# Minibinder mutations against the zinc-dependent sulfurtransferase SufU

Target, SufU from Pseudomonadota: MMDDIYNNRILDFAGNIPRIGILENADAEAVAHSKLCGSKVRIWLKMDGDVITDFAHDVKACALGQASSSIMARHVIGAQASEIRQARDEMLAMLKSDGEGPTGRFEDMRFLKPVKDYKARHASTMLTFDAVVDAIVQIEARRLATAV

Starting minibinder, 93 residues: GPLAGLSPASIEELEFEAELGRRLVLYAIEQGAPEEFIRWSAEQAVEMFEDILRYYQRVARAMRELGIGAEDIDSNYSEEDLLALLDRYAASQ

The two are predicted to dock like this:
Amino acid sequence: MMDDIYNNRILDFAGNIPRIGILENADAEAVAHSKLCGSKVRIWLKMDGDVITDFAHDVKACALGQASSSIMARHVIGAQASEIRQARDEMLAMLKSDGEGPTGRFEDMRFLKPVKDYKARHASTMLTFDAVVDAIVQIEARRLATAV
Amino acid sequence: GPLAGLSPASIEELEFEAELGRRLVLYAIEQGAPEEFIRWSAEQAVEMFEDILRYYQRVARAMRELGIGAEDIDSNYSEEDLLALLDRYAASQ
Repeated sequence: MMDDIYNNRILDFAGNIPRIGILENADAEAVAHSKLCGSKVRIWLKMDGDVITDFAHDVKACALGQASSSIMARHVIGAQASEIRQARDEMLAMLKSDGEGPTGRFEDMRFLKPVKDYKARHASTMLTFDAVVDAIVQIEARRLATAV
Repeated sequence: GPLAGLSPASIEELEFEAELGRRLVLYAIEQGAPEEFIRWSAEQAVEMFEDILRYYQRVARAMRELGIGAEDIDSNYSEEDLLALLDRYAASQ
């Protein structure tokens, strides 16, 4: 029932979103949005090598998207690019393929496992991952272009 | 009214969004969140509801113009399915 996704952990994350705002002098900025419901996540990112060193975001989403963004913001600093990509894959598998969900740094995303039964809500919970991966790809591409 | 012509599945999704927003606002009040956050959360809930309503009104219009019955949309449609419907409608114009 709907009570399995309205649990207090999801509501607590959605109600306590850290790092709302902008990040001046970010290495990349990225936006992901759902055309269906209008949810939109914009992020600003800084990296040193393969490690994320700073993060800010602006979130327009339902409570499920707010919870996903909240968990990202709590744990993204110090993550390697590979950890973000792995967490995105594990999140998608949890929603689409009955996977157990992200391990390690992003394991709190498992509180969103009940969303697997609400297909229209999958996209909203993925936006923060899509935006951060987009920003990482931008930074990596720029570094490759300037390494010559 | 604003819900006129929407499918049962669309109405169910709007009711889900409204309930989700209501529960978040009530939870924030119960936890003693700052008034600014409570107001922001309520404004977010209204904006999300209105955006989803406008989207489903577009879907309902597309269904009507394509001759698709309201009962043909179930509550478990994916975002991709609904976007494909809207693309088909746009192409038919």

The site on SufU included a largely hydrophobic surface (Ile5, Tyr6, Leu11, Ala63, Leu64), a loop from Lys35 to Cys37, and the positive charges of Lys60, Lys119 and Arg121. All structures and outcomes here were computed, and none was tested experimentally. Each round was compared with the parent sequence, the best design up to that point.

## Round 1: leucine 20 to arginine

Arginine replaced Leu20 in the binder's first helix, which lay against target Tyr6, Cys62 and Ala63. The mutation was predicted to be damaging and was dropped. The variant could not be placed reliably, probably because a long, charged side chain suited this hydrophobic patch poorly.

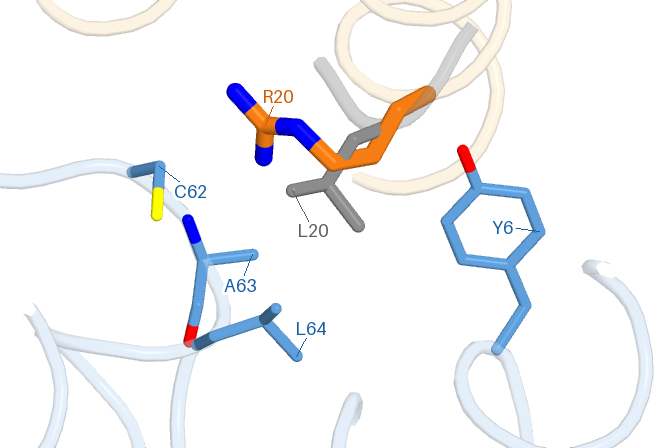
Leucine 20 (gray) to arginine (orange), overlaid on the parent's pose, with target Tyr6, Cys62, Ala63 and Leu64 in blue. Only one of the repeated predictions is pictured each time, with dashes for its possible hydrogen bonds; only those that persist from model to model count as bonds in the text.

## Round 2: methionine 48 to phenylalanine, aspartate 51 to tyrosine, tyrosine 55 to leucine

In the binder's second helix, Met48 touched target Cys37, Lys60 and Ala61, Asp51 paired with target Lys60, and Tyr55 met target Leu36. The combination was predicted to be tolerated, but was not adopted. Both new rings spread over the target surface around Cys37 and Gly38, perhaps offsetting the lost salt bridge.

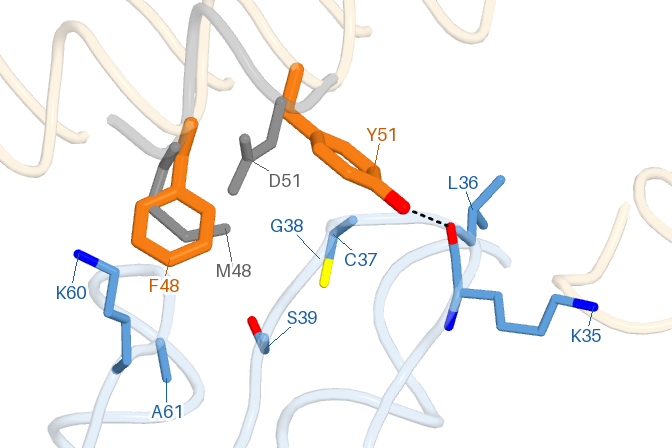
Methionine 48 to phenylalanine and aspartate 51 to tyrosine, with target Lys35 through Ser39, Lys60 and Ala61.

## Round 3: phenylalanine 16 to proline, tyrosine 27 to arginine, glutamate 79 to methionine

Binder Phe16 contacted target Met2, Ile5, Tyr118 and Arg121, Tyr27 covered target Leu11 and Asp12, and Glu79 hydrogen-bonded to target Ser34 and the adjoining backbone. The modelled interface deteriorated, and the parent sequence stayed. No dependable pose emerged. Proline may have distorted the first helix, but its effect was not isolated.

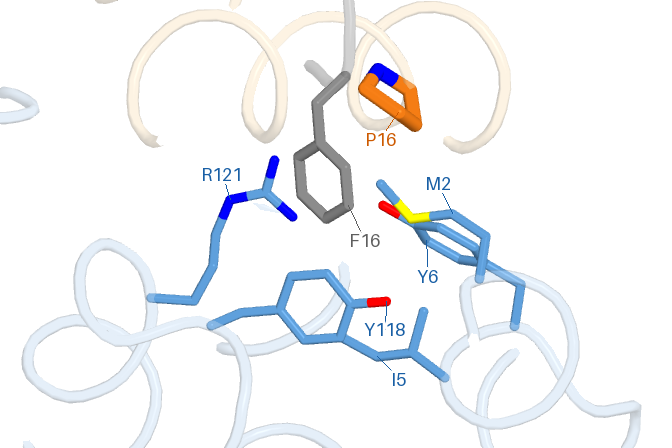
Phenylalanine 16 to proline, with target Met2, Ile5, Tyr6, Tyr118 and Arg121.

## Round 4: tyrosine 77 to proline

Proline replaced Tyr77, which sat in the loop before the binder's third helix and only grazed target Ala120. The modelled interface improved greatly, and the mutation was carried forward. Pro77 merely brushed target Lys119 and Ala120, so contacts did not explain the gain. Proline may have stiffened the loop in a useful shape.

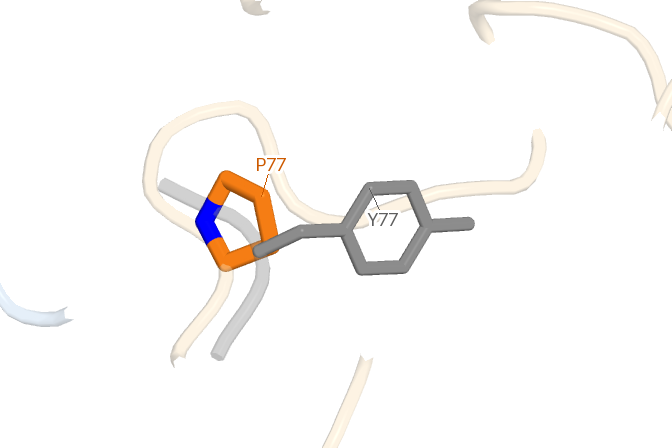
Tyrosine 77 to proline, with no target residue near enough to draw.

## Round 5: leucine 20 to phenylalanine, glutamate 79 to tryptophan

Binder Leu20 nestled among target Tyr6, Cys62, Ala63 and Leu64, while Glu79 bonded to target Ser34 and touched Leu36. Predicted to be severely damaging, the pair was discarded. The binder had no reliable placement. Crowding at position 20 or loss of hydrogen bonding at 79 could have been responsible.

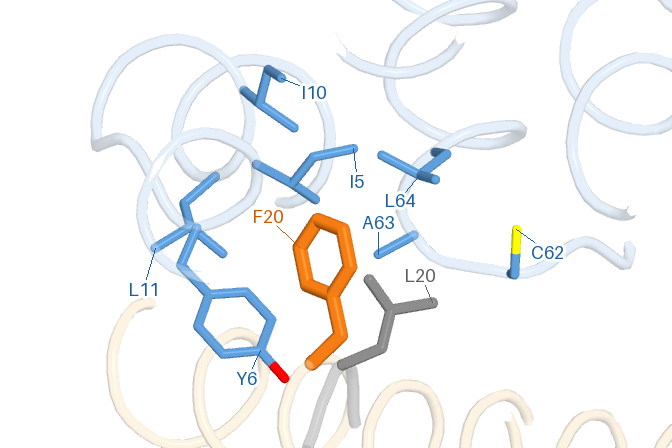
Leucine 20 to phenylalanine, with target residues including Tyr6, Leu11, Ala63 and Leu64.

## Round 6: glutamate 13 to aspartate, alanine 28 to leucine

On the binder's first helix, Glu13 formed a salt bridge with target Arg121, and Ala28 had no lasting contact. Together the mutations were predicted to be advantageous, and both were kept. Asp13 preserved the bridge and added a backbone hydrogen bond to the same arginine, while the longer Leu28 reached target Gly15. Either could have supplied the gain.

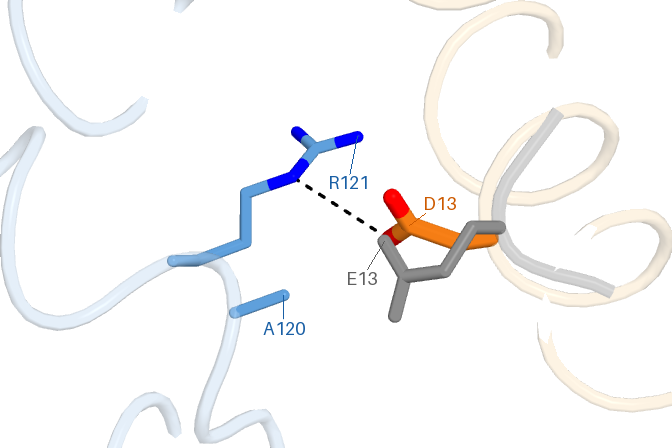
Glutamate 13 to aspartate, with target Ala120 and Arg121.

## Round 7: tyrosine 27 to asparagine

Asparagine replaced binder Tyr27, which rested on target Asn8, Leu11 and Asp12 and hydrogen-bonded to the last. The modelled interface held roughly level, and the parent sequence stayed. Asn27 retained the contact with target Leu11 and the hydrogen bond, suggesting that the ring was dispensable.

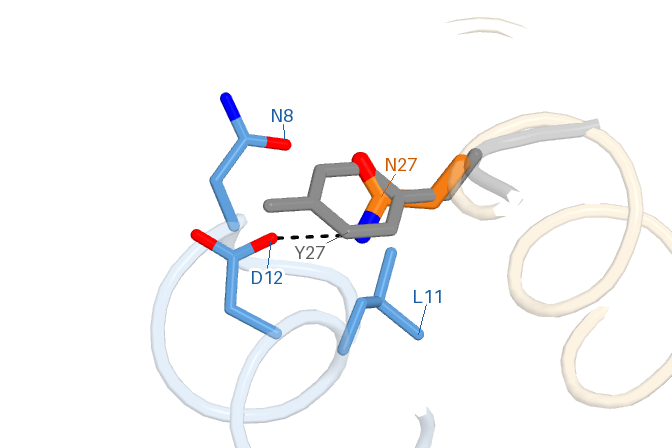
Tyrosine 27 to asparagine, with target Asn8, Leu11 and Asp12.

## Round 8: glutamate 47 to isoleucine

Binder Glu47, salt-bridged to target Lys60, became isoleucine. The mutation was predicted to be tolerated and was not retained. Ile47 made no persistent target contact, so the bridge probably contributed little, as is common for exposed charge pairs.

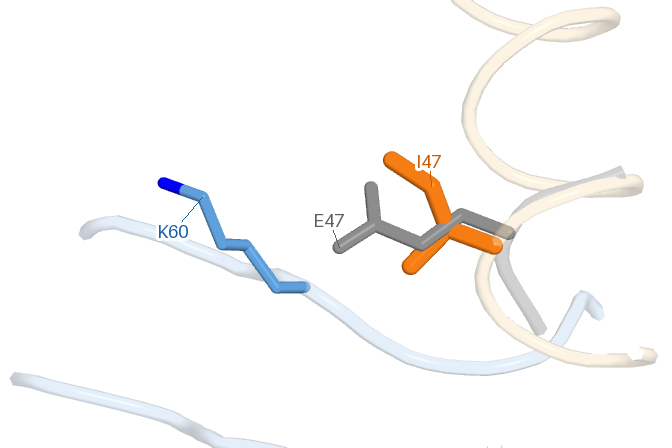
Glutamate 47 to isoleucine, with target Lys60.

## Round 9: aspartate 13 to alanine

Alanine replaced binder Asp13, which held target Arg121 through a salt bridge and a backbone hydrogen bond. The modelled interface deteriorated, so aspartate stayed. Ala13 kept only the backbone bond, implying that the negative charge mattered here.

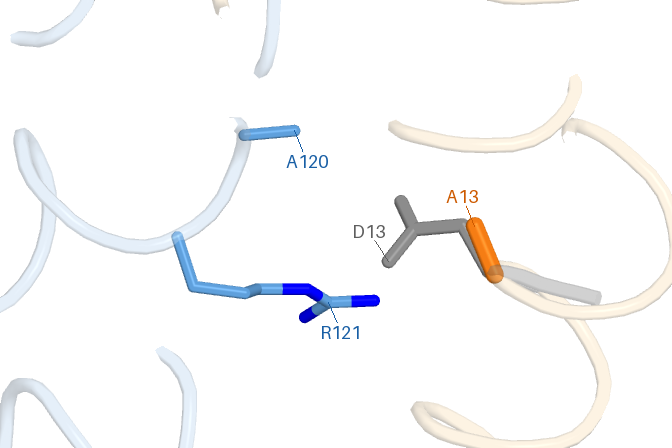
Aspartate 13 to alanine, with target Ala120 and Arg121.

## Round 10: glutamate 17 to glutamine, glutamate 19 to alanine

Binder Glu17 also paired with target Arg121, and Glu19 leaned on target Tyr6. Removing both charges was predicted to be tolerated, leaving the parent sequence in place. Gln17 only skimmed target Cys62 and Arg121, and Ala19 touched target Met2. Binder Asp13 may have been partner enough for the arginine.

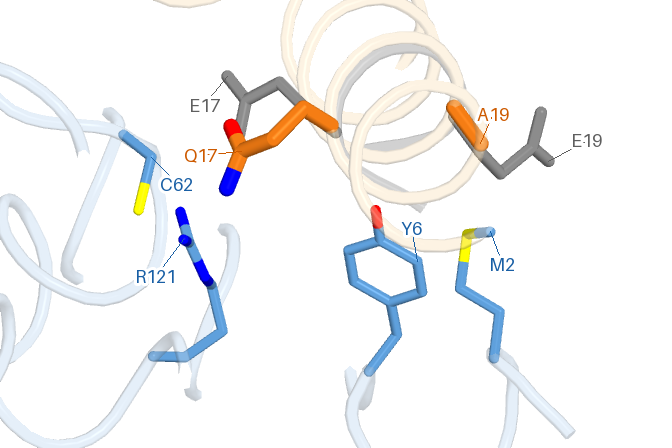
Glutamate 17 to glutamine and glutamate 19 to alanine, with target Met2, Tyr6, Cys62 and Arg121.

## Round 11: phenylalanine 16 to methionine

Binder Phe16, surrounded by target Met2, Ile5, Tyr6, Leu64, Tyr118 and Arg121, became methionine. This was predicted to be highly advantageous and entered the parent sequence. Met16 kept all those neighbours except Met2, and binder Ile52 gained contact with target Leu36. A flexible chain probably fitted the pocket more comfortably than a rigid ring.

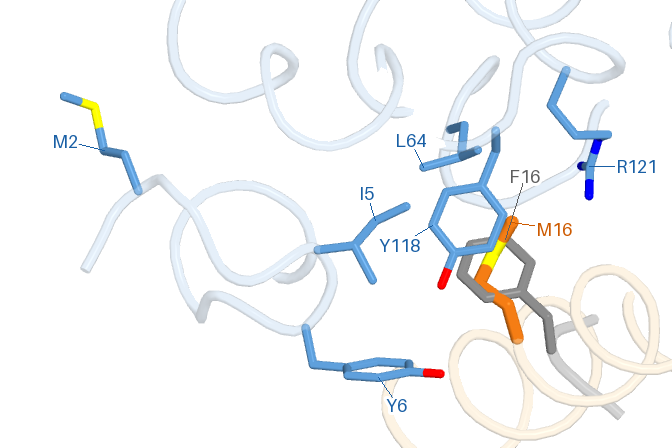
Phenylalanine 16 to methionine, with target Met2, Ile5, Tyr6, Leu64, Tyr118 and Arg121.

## Round 12: glutamate 19 to tyrosine, glutamine 44 to glutamate, proline 77 to tyrosine

Binder Glu19 touched target Tyr6, Gln44 grazed target Lys60 and Ala61, and Pro77 brushed target Lys119 and Ala120. The modelled interface deteriorated sharply, and the set was dropped. Tyr19 added target Met2 and Glu44 paired with target Lys60, but binder Asn76 lost its hydrogen bond to the backbone of target Asp117. Given round 4, removing the proline was the likeliest cause.

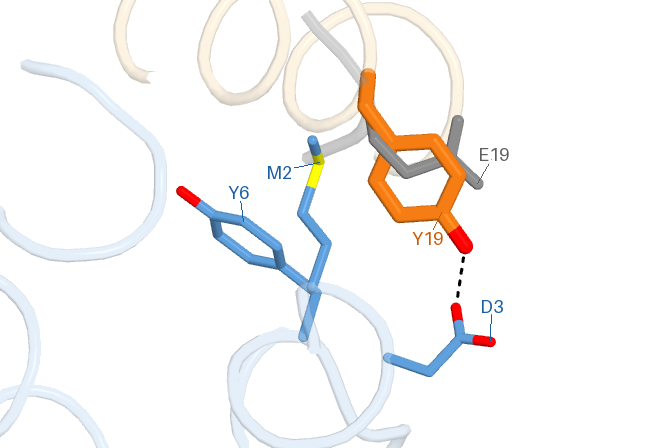
Glutamate 19 to tyrosine, with target Met2, Asp3 and Tyr6.

## Round 13: glutamine 44 to lysine, glutamate 47 to glutamine, leucine 83 to lysine

Binder Gln44 scarcely reached target Lys60 and Ala61, Glu47 by now had no stable contact, and Leu83 lay on target Lys35. The modelled interface fared about the same, and nothing was carried forward. Lys44 hydrogen-bonded to target Gln66 and the Ala61 backbone, while Gln47 and Lys83 made no lasting contact. Gains and losses may have cancelled.

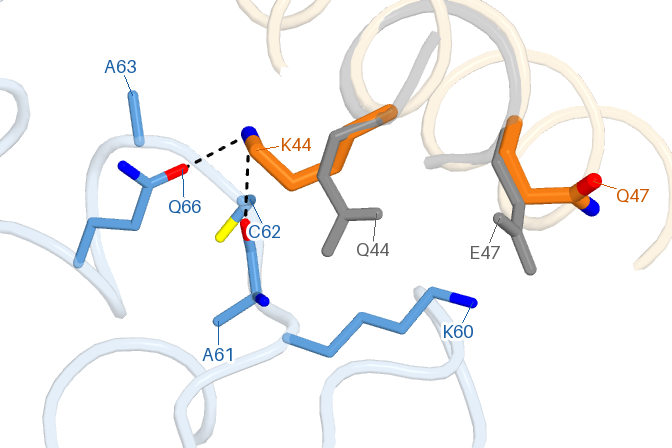
Glutamine 44 to lysine and glutamate 47 to glutamine, with target Lys60 through Ala63 and Gln66.

## Round 14: tyrosine 55 to methionine

Methionine replaced binder Tyr55, which spanned target Lys35 and Leu36. The mutation was predicted to be damaging and was set aside. Met55 reached only Leu36, suggesting that a ring covered this loop better. Leucine had been tolerated here in round 2, but alongside a Tyr51 that touched both target residues.

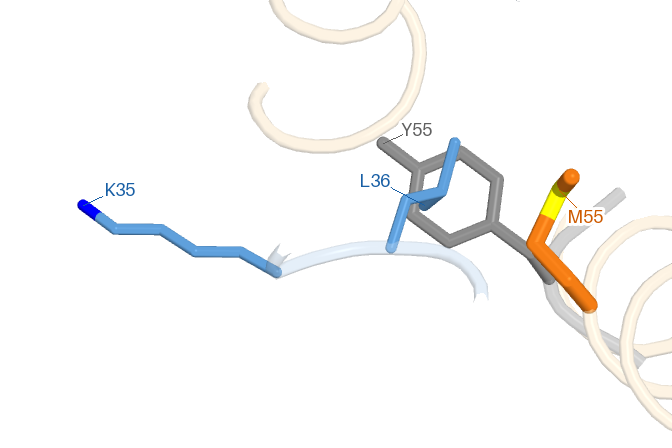
Tyrosine 55 to methionine, with target Lys35 and Leu36.

## Round 15: aspartate 51 to asparagine, isoleucine 52 to serine, tyrosine 55 to phenylalanine

These binder residues faced one target loop: Asp51 met its Cys37, Ile52 its Leu36 and Cys37, and Tyr55 its Lys35 and Leu36. The modelled interface improved, and all three mutations were kept. Asn51 hydrogen-bonded to the target's Cys37 backbone and Ser52 to target Arg121, while Phe55 preserved the ring's contacts. The new bonds plausibly helped, though no mutation was tried alone.

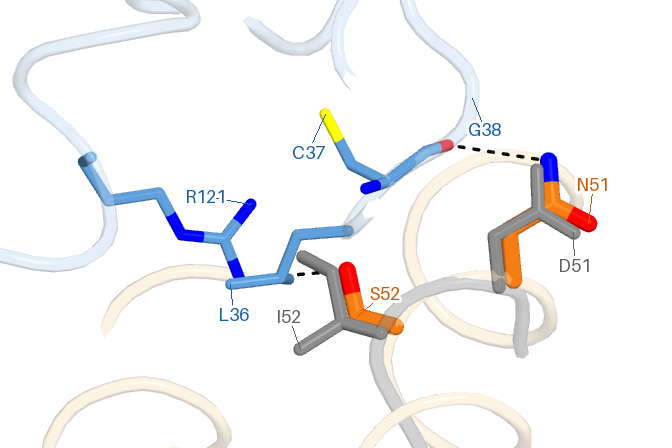
Isoleucine 52 to serine and aspartate 51 to asparagine, with target Leu36, Cys37, Gly38 and Arg121.

## Round 16: leucine 28 to tyrosine, leucine 82 to valine

Binder Leu28 sat on target Gly15, and Leu82 in the third helix lightly touched target Leu36. The pair was predicted to be strongly damaging and was rejected. Tyr28 still met Gly15, but Val82 had no consistent contact, and binder Tyr27 moved from target Leu11 and Asp12 to Gly15 and Asn16. The bulkier residue may have displaced its neighbour, although valine could also have contributed.

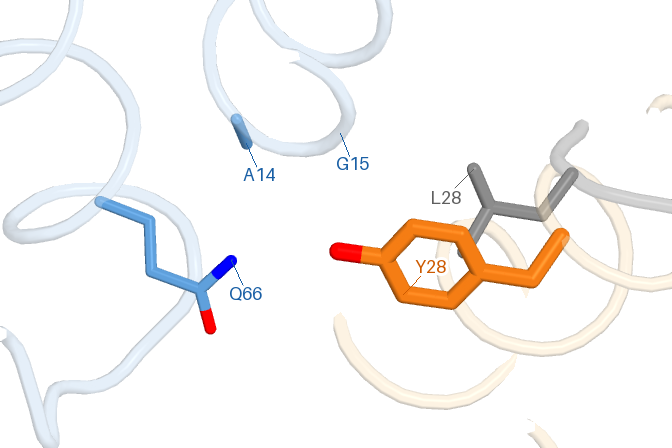
Leucine 28 to tyrosine, with target Ala14, Gly15 and Gln66.

## The resulting design

The best design came from round 15 and carried Asp13, Met16, Leu28, Asn51, Ser52, Phe55 and Pro77. Its interface was confidently predicted and greatly improved over the start.

Final sequence: GPLAGLSPASIEDLEMEAELGRRLVLYLIEQGAPEEFIRWSAEQAVEMFENSLRFYQRVARAMRELGIGAEDIDSNPSEEDLLALLDRYAASQ

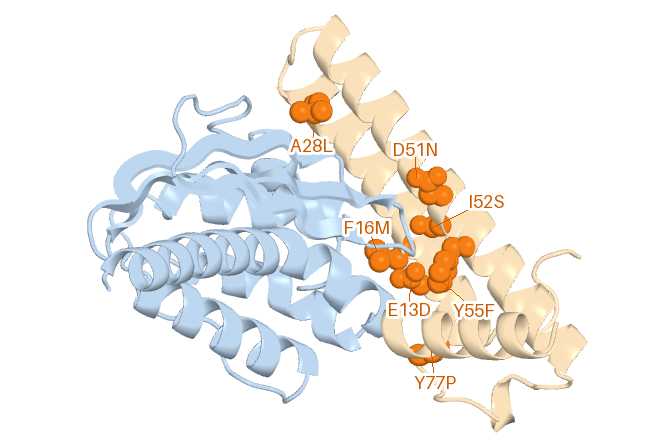
The final complex, with SufU pale blue, the binder pale orange and the mutated side chains as orange spheres.

## What SufU wanted from a binder

On the binder's first helix, the predictions favored an acid at 13 for target Arg121, flexible methionine at 16, and leucine at 20 against target Tyr6 and Leu64. Tyrosine or asparagine at 27 supplied a hydrogen bond to target Asp12, and leucine at 28 covered target Gly15.

On the second helix, they favored small polar residues at 51 and 52 combined with a ring at 55 over target Lys35 and Leu36. Proline at 77 was strongly preferred to tyrosine, and nearby Glu79 hydrogen-bonded to target Ser34. The binder's salt bridges from 17 and 47 appeared dispensable.

The predictions argued against alanine at 13, arginine at 20 and methionine at 55. Proline at 16, phenylalanine at 20, tyrosine at 28 and hydrophobic replacements at 79 also looked worth avoiding, though each was seen only in combination with other mutations.